The nanobody covered a largely hydrophobic surface on a BrnT family toxin, where exposed aromatic and proline side chains from a helix and nearby loops lay beside a stretch of β-sheet. All structures and outcomes here were computed, and none was checked by experiment.

Target sequence: MKVETTLYGIRFEWDSEKAATNLRKHGVSFEIAREAFFDPFVRVVEASGENEARDALIGMTREGRLLFVVHIEHTDEIFRLISARPATVAERRLYEDG

Starting nanobody: DVQLVESGGGLVQPGGSLRLSCAASGDTSNLFSLGWYRQAPGKQRELVATISIIGFIKYADSVKGRFTISRDNAKNTVYLQMNSLRPEDTAVYYCNAKFWVRGLSAEDYWGQGTLVTVSS

Backbone model:
């Protein structure tokens, strides 16, 4: 089931079952993961291999959680969330080196 | 088009205070971050403080506890309260605005700068 939400004028969507699985697996809700998109110091990296249109970001939530968020941009202002989890030590270093 | 207008700079003695303001005007629909950078003579421009539309705040280590950033969302105005000023805070202070563009890229806009001089 597709969920559509908006945060500060930016549109997000996700599959409700993937969001539930992600929360159980990683402890991160997709509602919270949206916040990382508004980190002024966000780092955009490629999340997966050559055969996918997926990107990732490393970004901080309002409450200070650093997340790795895999997403697809369907249009300039719509982001489909695929997964979200706490950043690894290596990913935190990448974010801090920026 | 976006315009950023800074004010509040000046000459102040060590230990003194100043309050900087920056108003963003024009098309602000994709504005997501406002902040302050500074540049001392012979140095590179450095971050002082930022505040995002979601309330994320970051300070440079050198100003933590002395400077406070705040924002009036209704007016698209950002403020920097500078307390306990030191000679090393002397610099031109620039307002910065970040806007969304495609692919999570941000576009930066800069004000003209306002000079802060901390001297006896």
């Amino acid at each position: 089931m597709k969920v559509e939400t908006t945060l500060y004028g930016i549109r997000f969507e996700w599959d409700s079952e993937k969001a539930a699985t992600n929360l159980r697996k990683h402890g991160v809700s997709f509602e919270i993961a949206r916040e990382a998109f508004f980190d002024p110091f966000v780092r955009v990296v490629e999340a997966s291999g050559e055969n996918e249109a997926r990107d990732a970001l490393i970004g901080m939530t309002r409450e200070g959680r650093l997340l790795f968020v895999v997403h697809i941009e369907h249009t300039d202002e719509i982001f489909r969330l695929i997964s979200a989890r706490p950043a690894t030590v290596a990913e935190r270093r990448l974010y801090e080196d920026g | 088009d976006v315009q950023l207008v800074e004010s509040g700079g000046g000459l102040v003695q060590p230990g003194g205070s100043l309050r900087l303001s920056c108003a963003a005007s024009g098309d602000t629909s994709n504005l997501f971050s406002l902040g302050w950078y500074r540049q001392a003579p012979g140095k590179q421009r450095e971050l002082v403080a930022t505040i995002s539309i979601i309330g994320f705040i970051k300070y440079a280590d050198s100003v933590k506890g002395r400077f406070t950033i705040s924002r009036d969302n209704a007016k698209n105005t950002v403020y920097l309260q500078m307390n306990s000023l030191r000679p090393e805070d002397t610099a031109v202070y620039y307002c910065n605005a970040k806007f969304w563009v495609r692919g999570l890229s941000a576009e930066d806009y800069w004000g003209q700068g306002t000079l802060v001089t901390v001297s006896s």

Residues are numbered sequentially along each chain, not by an antibody scheme, and all mutations are in the nanobody. At the start, its CDR2 met the target's Tyr8, Phe38, Pro40 and Phe41, while CDR3 reached Ile10, Phe37 and the adjoining strands.

## Step 1: W100R

W100R in CDR3 was predicted to stabilize the complex and was kept. Trp100 had rested against the target's Ile10, Phe37, Phe38 and Phe79. Arg100 retained only Ile10 but hydrogen-bonded to the Phe37 backbone. Its polar tip may have suited this site well enough to offset the lost aromatic packing and the loss of CDR2's hydrogen bond to target Tyr8.

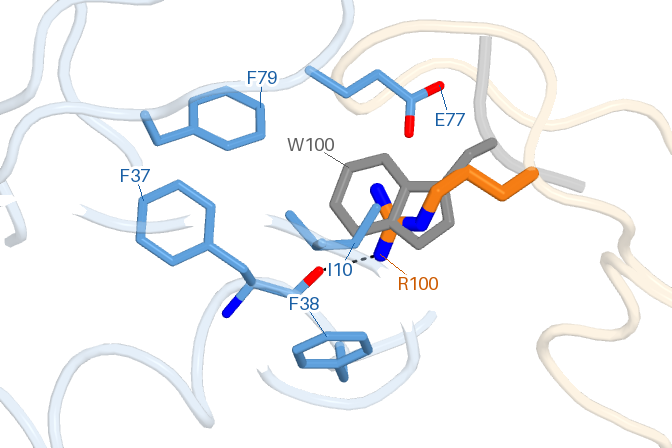
W100R near Ile10, Phe37, Phe38 and Glu77, with the old side chain gray, the new one orange and target residues blue. In every panel, a dashed line is a polar contact in that particular model; the text goes by what most predictions agree on, which may be fewer bonds.

## Step 2: I54V/A106Q

The predicted effect of I54V/A106Q was positive, and both mutations were carried forward. In CDR2, the shorter Val54 stayed against the target's Tyr8 and Phe38 but no longer reached Glu35. In CDR3, Gln106 hydrogen-bonded to the backbone of target Pro40, where alanine had made no lasting contact. The binder's Ile53 also regained its backbone hydrogen bond to Tyr8. Neither mutation could be credited alone.

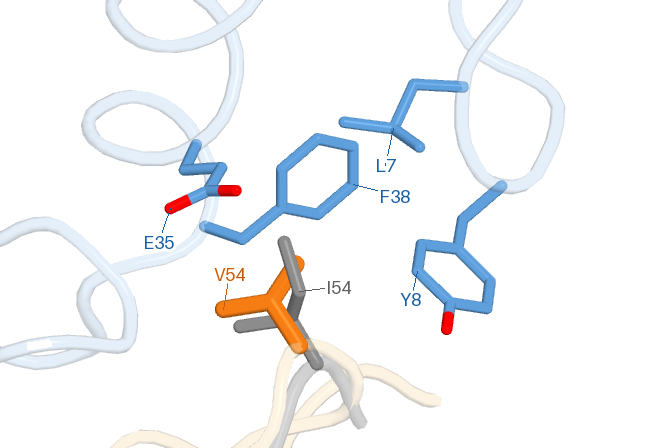
I54V beside the target's Leu7, Tyr8, Glu35 and Phe38.

## Step 3: F56W

F56W in CDR2 underperformed in silico and was set aside. Phe56 had leaned on the target's Met60, and the larger indole also covered Asp39, Pro40 and Phe41. These added contacts did not explain the decline.

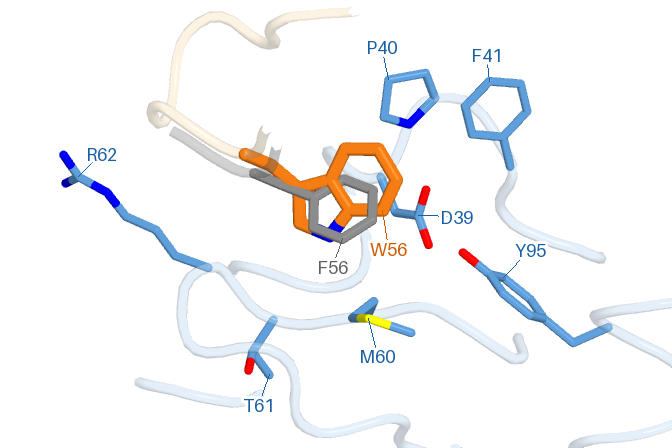
F56W with the target's Asp39, Pro40, Phe41, Met60 and Arg62.

## Step 4: I53Y

I53Y in CDR2 was predicted to destabilize the complex, so Ile53 stayed. Tyrosine preserved the backbone hydrogen bond and packing with target Tyr8 but lost Phe38. A branched aliphatic side chain probably fitted against both target rings more readily than a flat aromatic one.

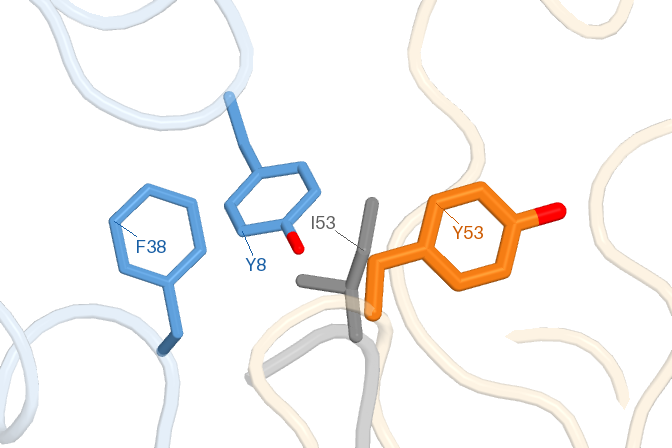
I53Y next to the target's Tyr8 and Phe38.

## Step 5: I53R/L104F

I53R/L104F had a strongly negative predicted effect and was dropped. The binder's Ile53 had contacted target Tyr8 and Phe38, and its Leu104, in CDR3, had contacted Phe37 and Leu57. The variant could not be placed reliably on the target. A charge at a hydrophobic site was a plausible cause, but this step could not separate the mutations.

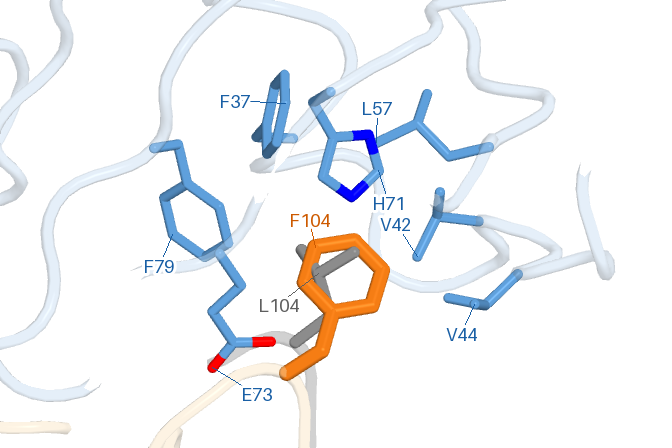
L104F among the target's Phe37, Val44, Leu57 and Phe79.

## Step 6: N30R

With N30R in CDR1, the nanobody outperformed the best design so far in silico and replaced it. Asn30 had no stable partner on the target, whereas the longer, positively charged arginine formed a salt bridge with Glu77. That pairing may have helped in this background.

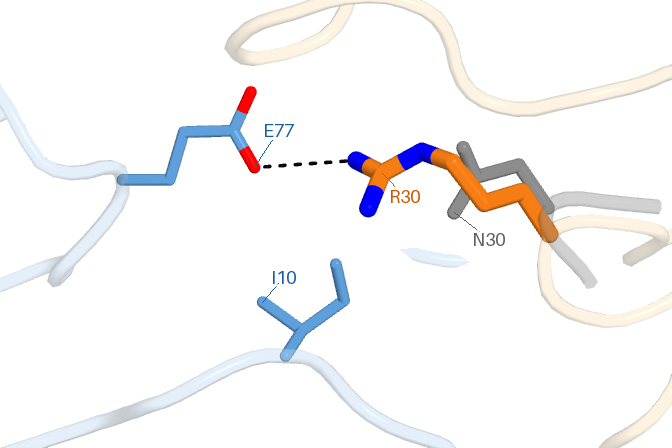
N30R with the target's Ile10 and Glu77.

## Step 7: I53Y

Tried with Arg30 in place, I53Y was predicted to destabilize the complex severely and was discarded. Isoleucine had held the target's Tyr8 and Phe38, but tyrosine made no persistent contact, and even the backbone hydrogen bond disappeared. This again suggested a poor fit for a large ring.

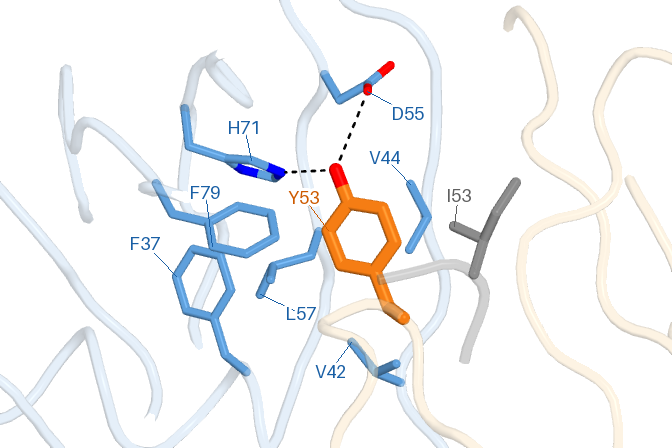
I53Y, with the old binder laid onto the new pose, near target Phe37, Val44, Leu57 and Phe79.

## Step 8: R102L/L104I

The CDR3 pair R102L/L104I underperformed in silico and was not retained. Arg102 had only grazed the target's Glu73 and Thr75, while Leu102 lay against Glu77. Ile104 met the same target residues as leucine: Phe37, Val44 and Phe79. Trading a positive charge for a hydrocarbon beside glutamates may have been costly, though the altered branching at 104 could also have mattered.

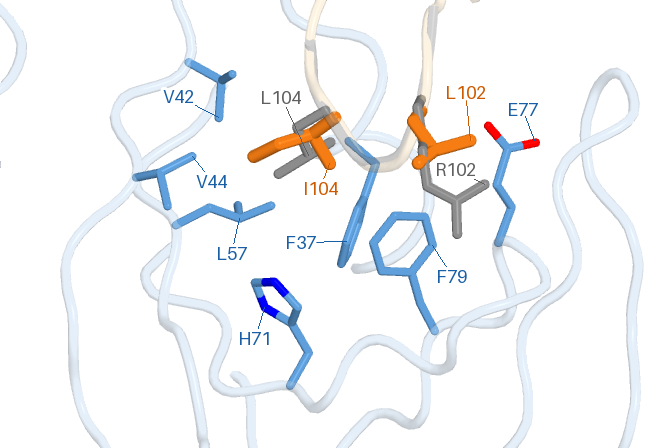
R102L/L104I with the target's Phe37, Val44, Glu77 and Phe79.

## Step 9: I53W

For I53W the predicted effect was negative, leaving the best design so far unchanged. Tryptophan kept target Tyr8 but lost Phe38, and the neighboring Val54 lost its backbone hydrogen bond to target Arg62. The bulky ring may have shifted CDR2, a cost apparently not repaid by new contacts from the binder's Phe56 to Pro40 and Phe41.

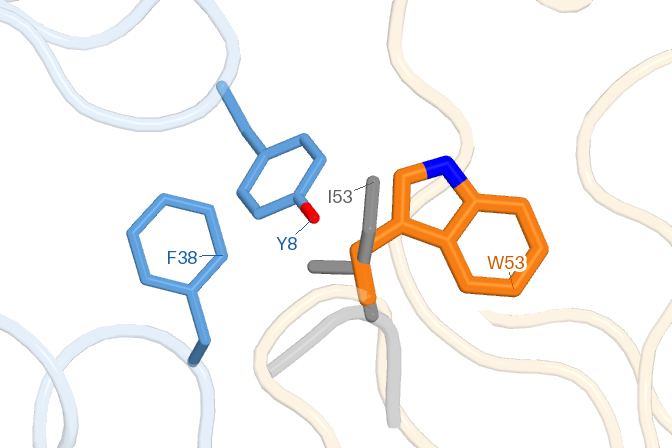
I53W beside the target's Tyr8 and Phe38.

## Step 10: S33D/R102P

S33D/R102P underperformed badly in silico, and neither mutation was kept. Ser33 in CDR1 had sat against target Pro40, and Arg102 had brushed Glu73 and Thr75. No dependable bound arrangement emerged for the variant. Burying a carboxylate against Pro40 or constraining CDR3 with proline could each have been responsible.

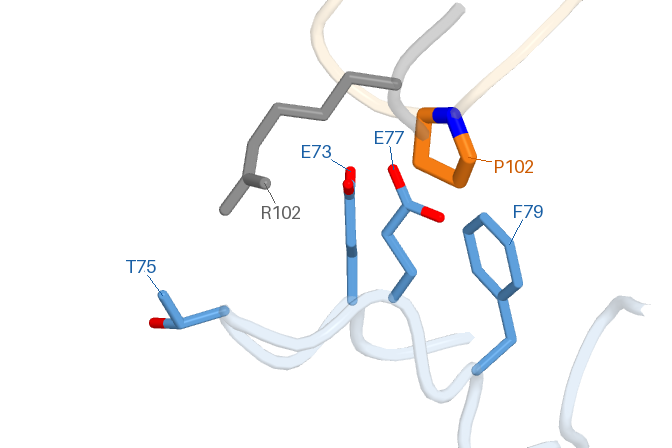
R102P, with the variant laid onto the earlier design's pose, near target Glu73, Thr75, Glu77 and Phe79.

## Step 11: V101H

V101H in CDR3 was predicted to destabilize the complex sharply and was rejected. Valine had made only glancing contact with target Glu77, and histidine found no consistent partner. The larger changes lay elsewhere: the binder's Ile53 lost Tyr8 and Phe38, while its Phe56 and Arg100 picked up target Asp39. This suggested that the whole nanobody had shifted.

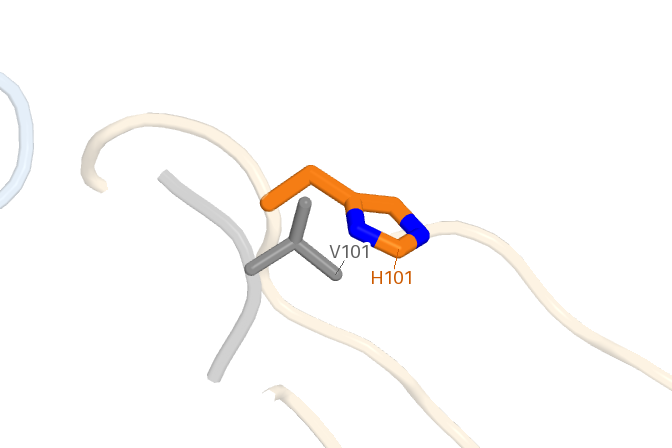
V101H, with no target residue close enough to be drawn.

## Step 12: Q106Y

The predicted effect of Q106Y was strongly negative, so glutamine remained. Its hydrogen bond to the target's Pro40 backbone gave way to a faint contact with Phe37. Hydrogen bonds from the binder's Ile53 to Tyr8 and from its Arg100 to Phe37 also vanished, despite some new packing around Asp39 and Pro40. A flexible amide probably reached the target backbone better than a rigid phenol.

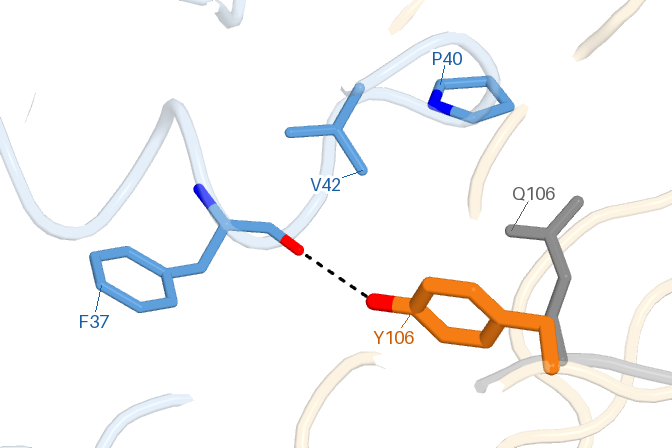
Q106Y near the target's Phe37, Pro40 and Val42.

## Step 13: F56W

Introduced into the design carrying Arg30, F56W outperformed in silico and was adopted. The indole again extended from target Met60 to Asp39, Pro40 and Phe41, but now also met Arg62, while the binder's Val54 gained Glu35. This slightly different seating may explain the reversal from step 3, although the contacts did not show how Arg30 would have caused it.

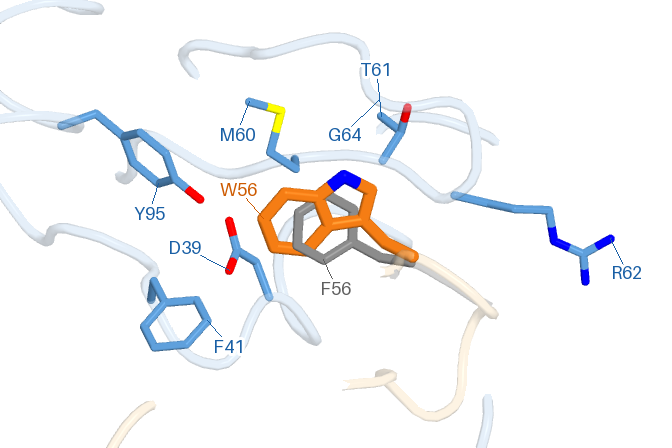
F56W with the target's Asp39, Phe41, Met60 and Arg62.

## Step 14: F32I/I53V

F32I/I53V was predicted to stabilize the complex and became the best design so far. Both smaller side chains kept their target partners: Phe38 and Pro40 for Ile32 in CDR1, and Tyr8 and Phe38 for Val53. In CDR3, Arg100 exchanged its hydrogen bond to Phe37 for a salt bridge with Glu77. Gln106 moved its hydrogen bond to the Asp39 backbone and settled against Pro40. Together, the mutations may have allowed a snugger fit.

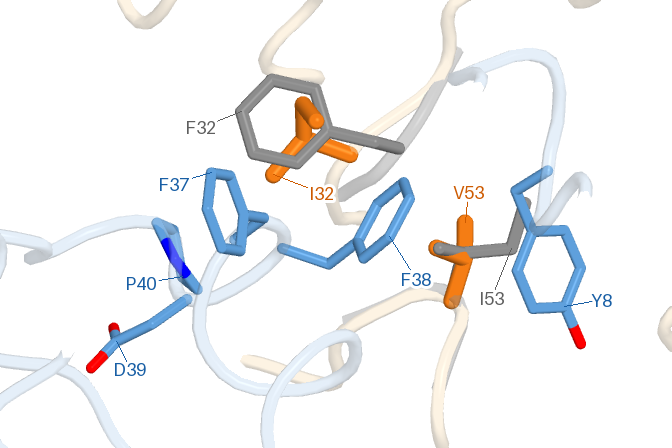
F32I/I53V with the target's Tyr8, Phe38 and Pro40.

## Step 15: R30G

R30G made no appreciable difference in silico, and Arg30 was retained. Glycine gave up the salt bridge to target Glu77 and made no contact of its own. That bridge therefore seemed dispensable here, perhaps because the binder's Arg100 had come to pair with the same glutamate.

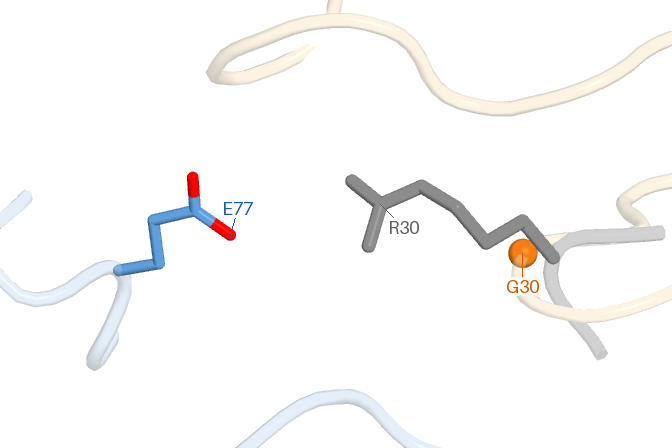
R30G near the target's Glu77.

## Step 16: V54F

V54F underperformed by a wide margin in silico and was left out. Phenylalanine kept valine's contacts with target Tyr8, Glu35, Phe38 and Arg62 and added Leu7. However, the binder's Val53 lost Phe38 and its Trp56 lost Asp39, suggesting that the ring pushed its neighbors out of position.

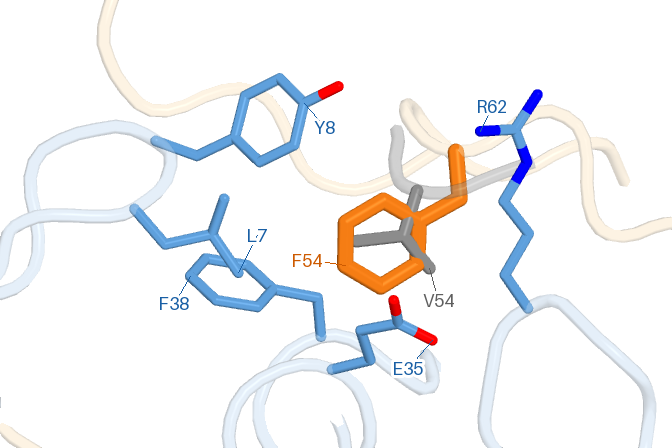
V54F among the target's Leu7, Tyr8, Glu35, Phe38 and Arg62.

## Step 17: L104F

On its own, L104F had an essentially neutral predicted effect and was not carried forward. The ring kept leucine's contacts with target Phe37, Val44 and Leu57 and added His71 and Phe79, while the hydrogen bond from the binder's Gln106 returned to Pro40. This tolerance pointed toward I53R as the likelier problem in step 5, although the backgrounds differed.

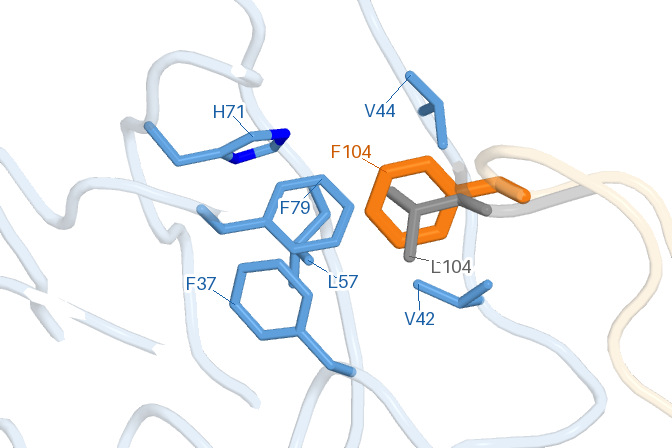
L104F against the target's Phe37, Val44, Leu57, His71 and Phe79.

## The resulting design

The best design overall came from step 14 and carried N30R/F32I/I53V/I54V/F56W/W100R/A106Q. It far outperformed the starting nanobody in silico, with a confidently predicted interface.

Final nanobody: DVQLVESGGGLVQPGGSLRLSCAASGDTSRLISLGWYRQAPGKQRELVATISVVGWIKYADSVKGRFTISRDNAKNTVYLQMNSLRPEDTAVYYCNAKFRVRGLSQEDYWGQGTLVTVSS

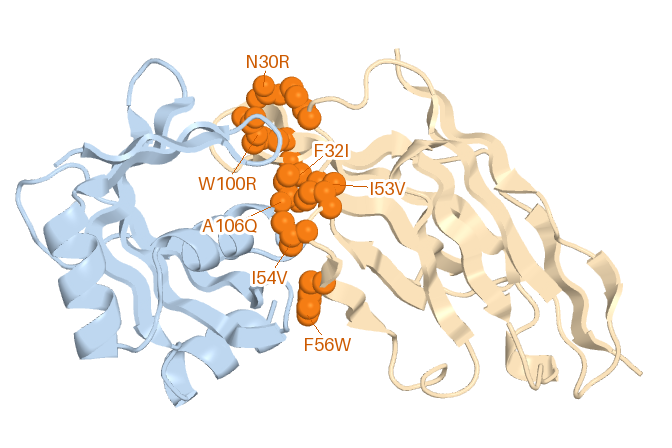
The final complex, with the target pale blue, the binder pale orange and side chains that differ from the start shown as orange spheres.

## What the predictions favored

Against the target's Tyr8 and Phe38, the predictions favored compact, branched side chains at binder positions 53 and 54, with their backbone hydrogen bonds to Tyr8 and Arg62 intact. Target Pro40 and Phe41 were covered by the binder's Ile32, Ser33, Leu47, Thr50, Lys58 and Lys98, along with Trp56, whose advantage depended on the background. Position 104 suited leucine or phenylalanine against the hydrophobic patch around target Phe37.

Polar contacts completed the modelled interface. Arginine was preferred to tryptophan at binder position 100, within reach of target Glu77, and glutamine was preferred to tyrosine at 106, where it could bond to the target's loop backbone. Arg30 helped when introduced but later appeared optional.

The predictions argued against aromatic residues at 53, 54 and 106 and against histidine at 101. Arginine at 53, aspartate at 33, leucine or proline at 102 and isoleucine at 104 were also suspect, though each was tried only in a pair. Extra contact from a larger side chain was no guarantee of a predicted gain, especially when neighboring residues lost their hold on the target.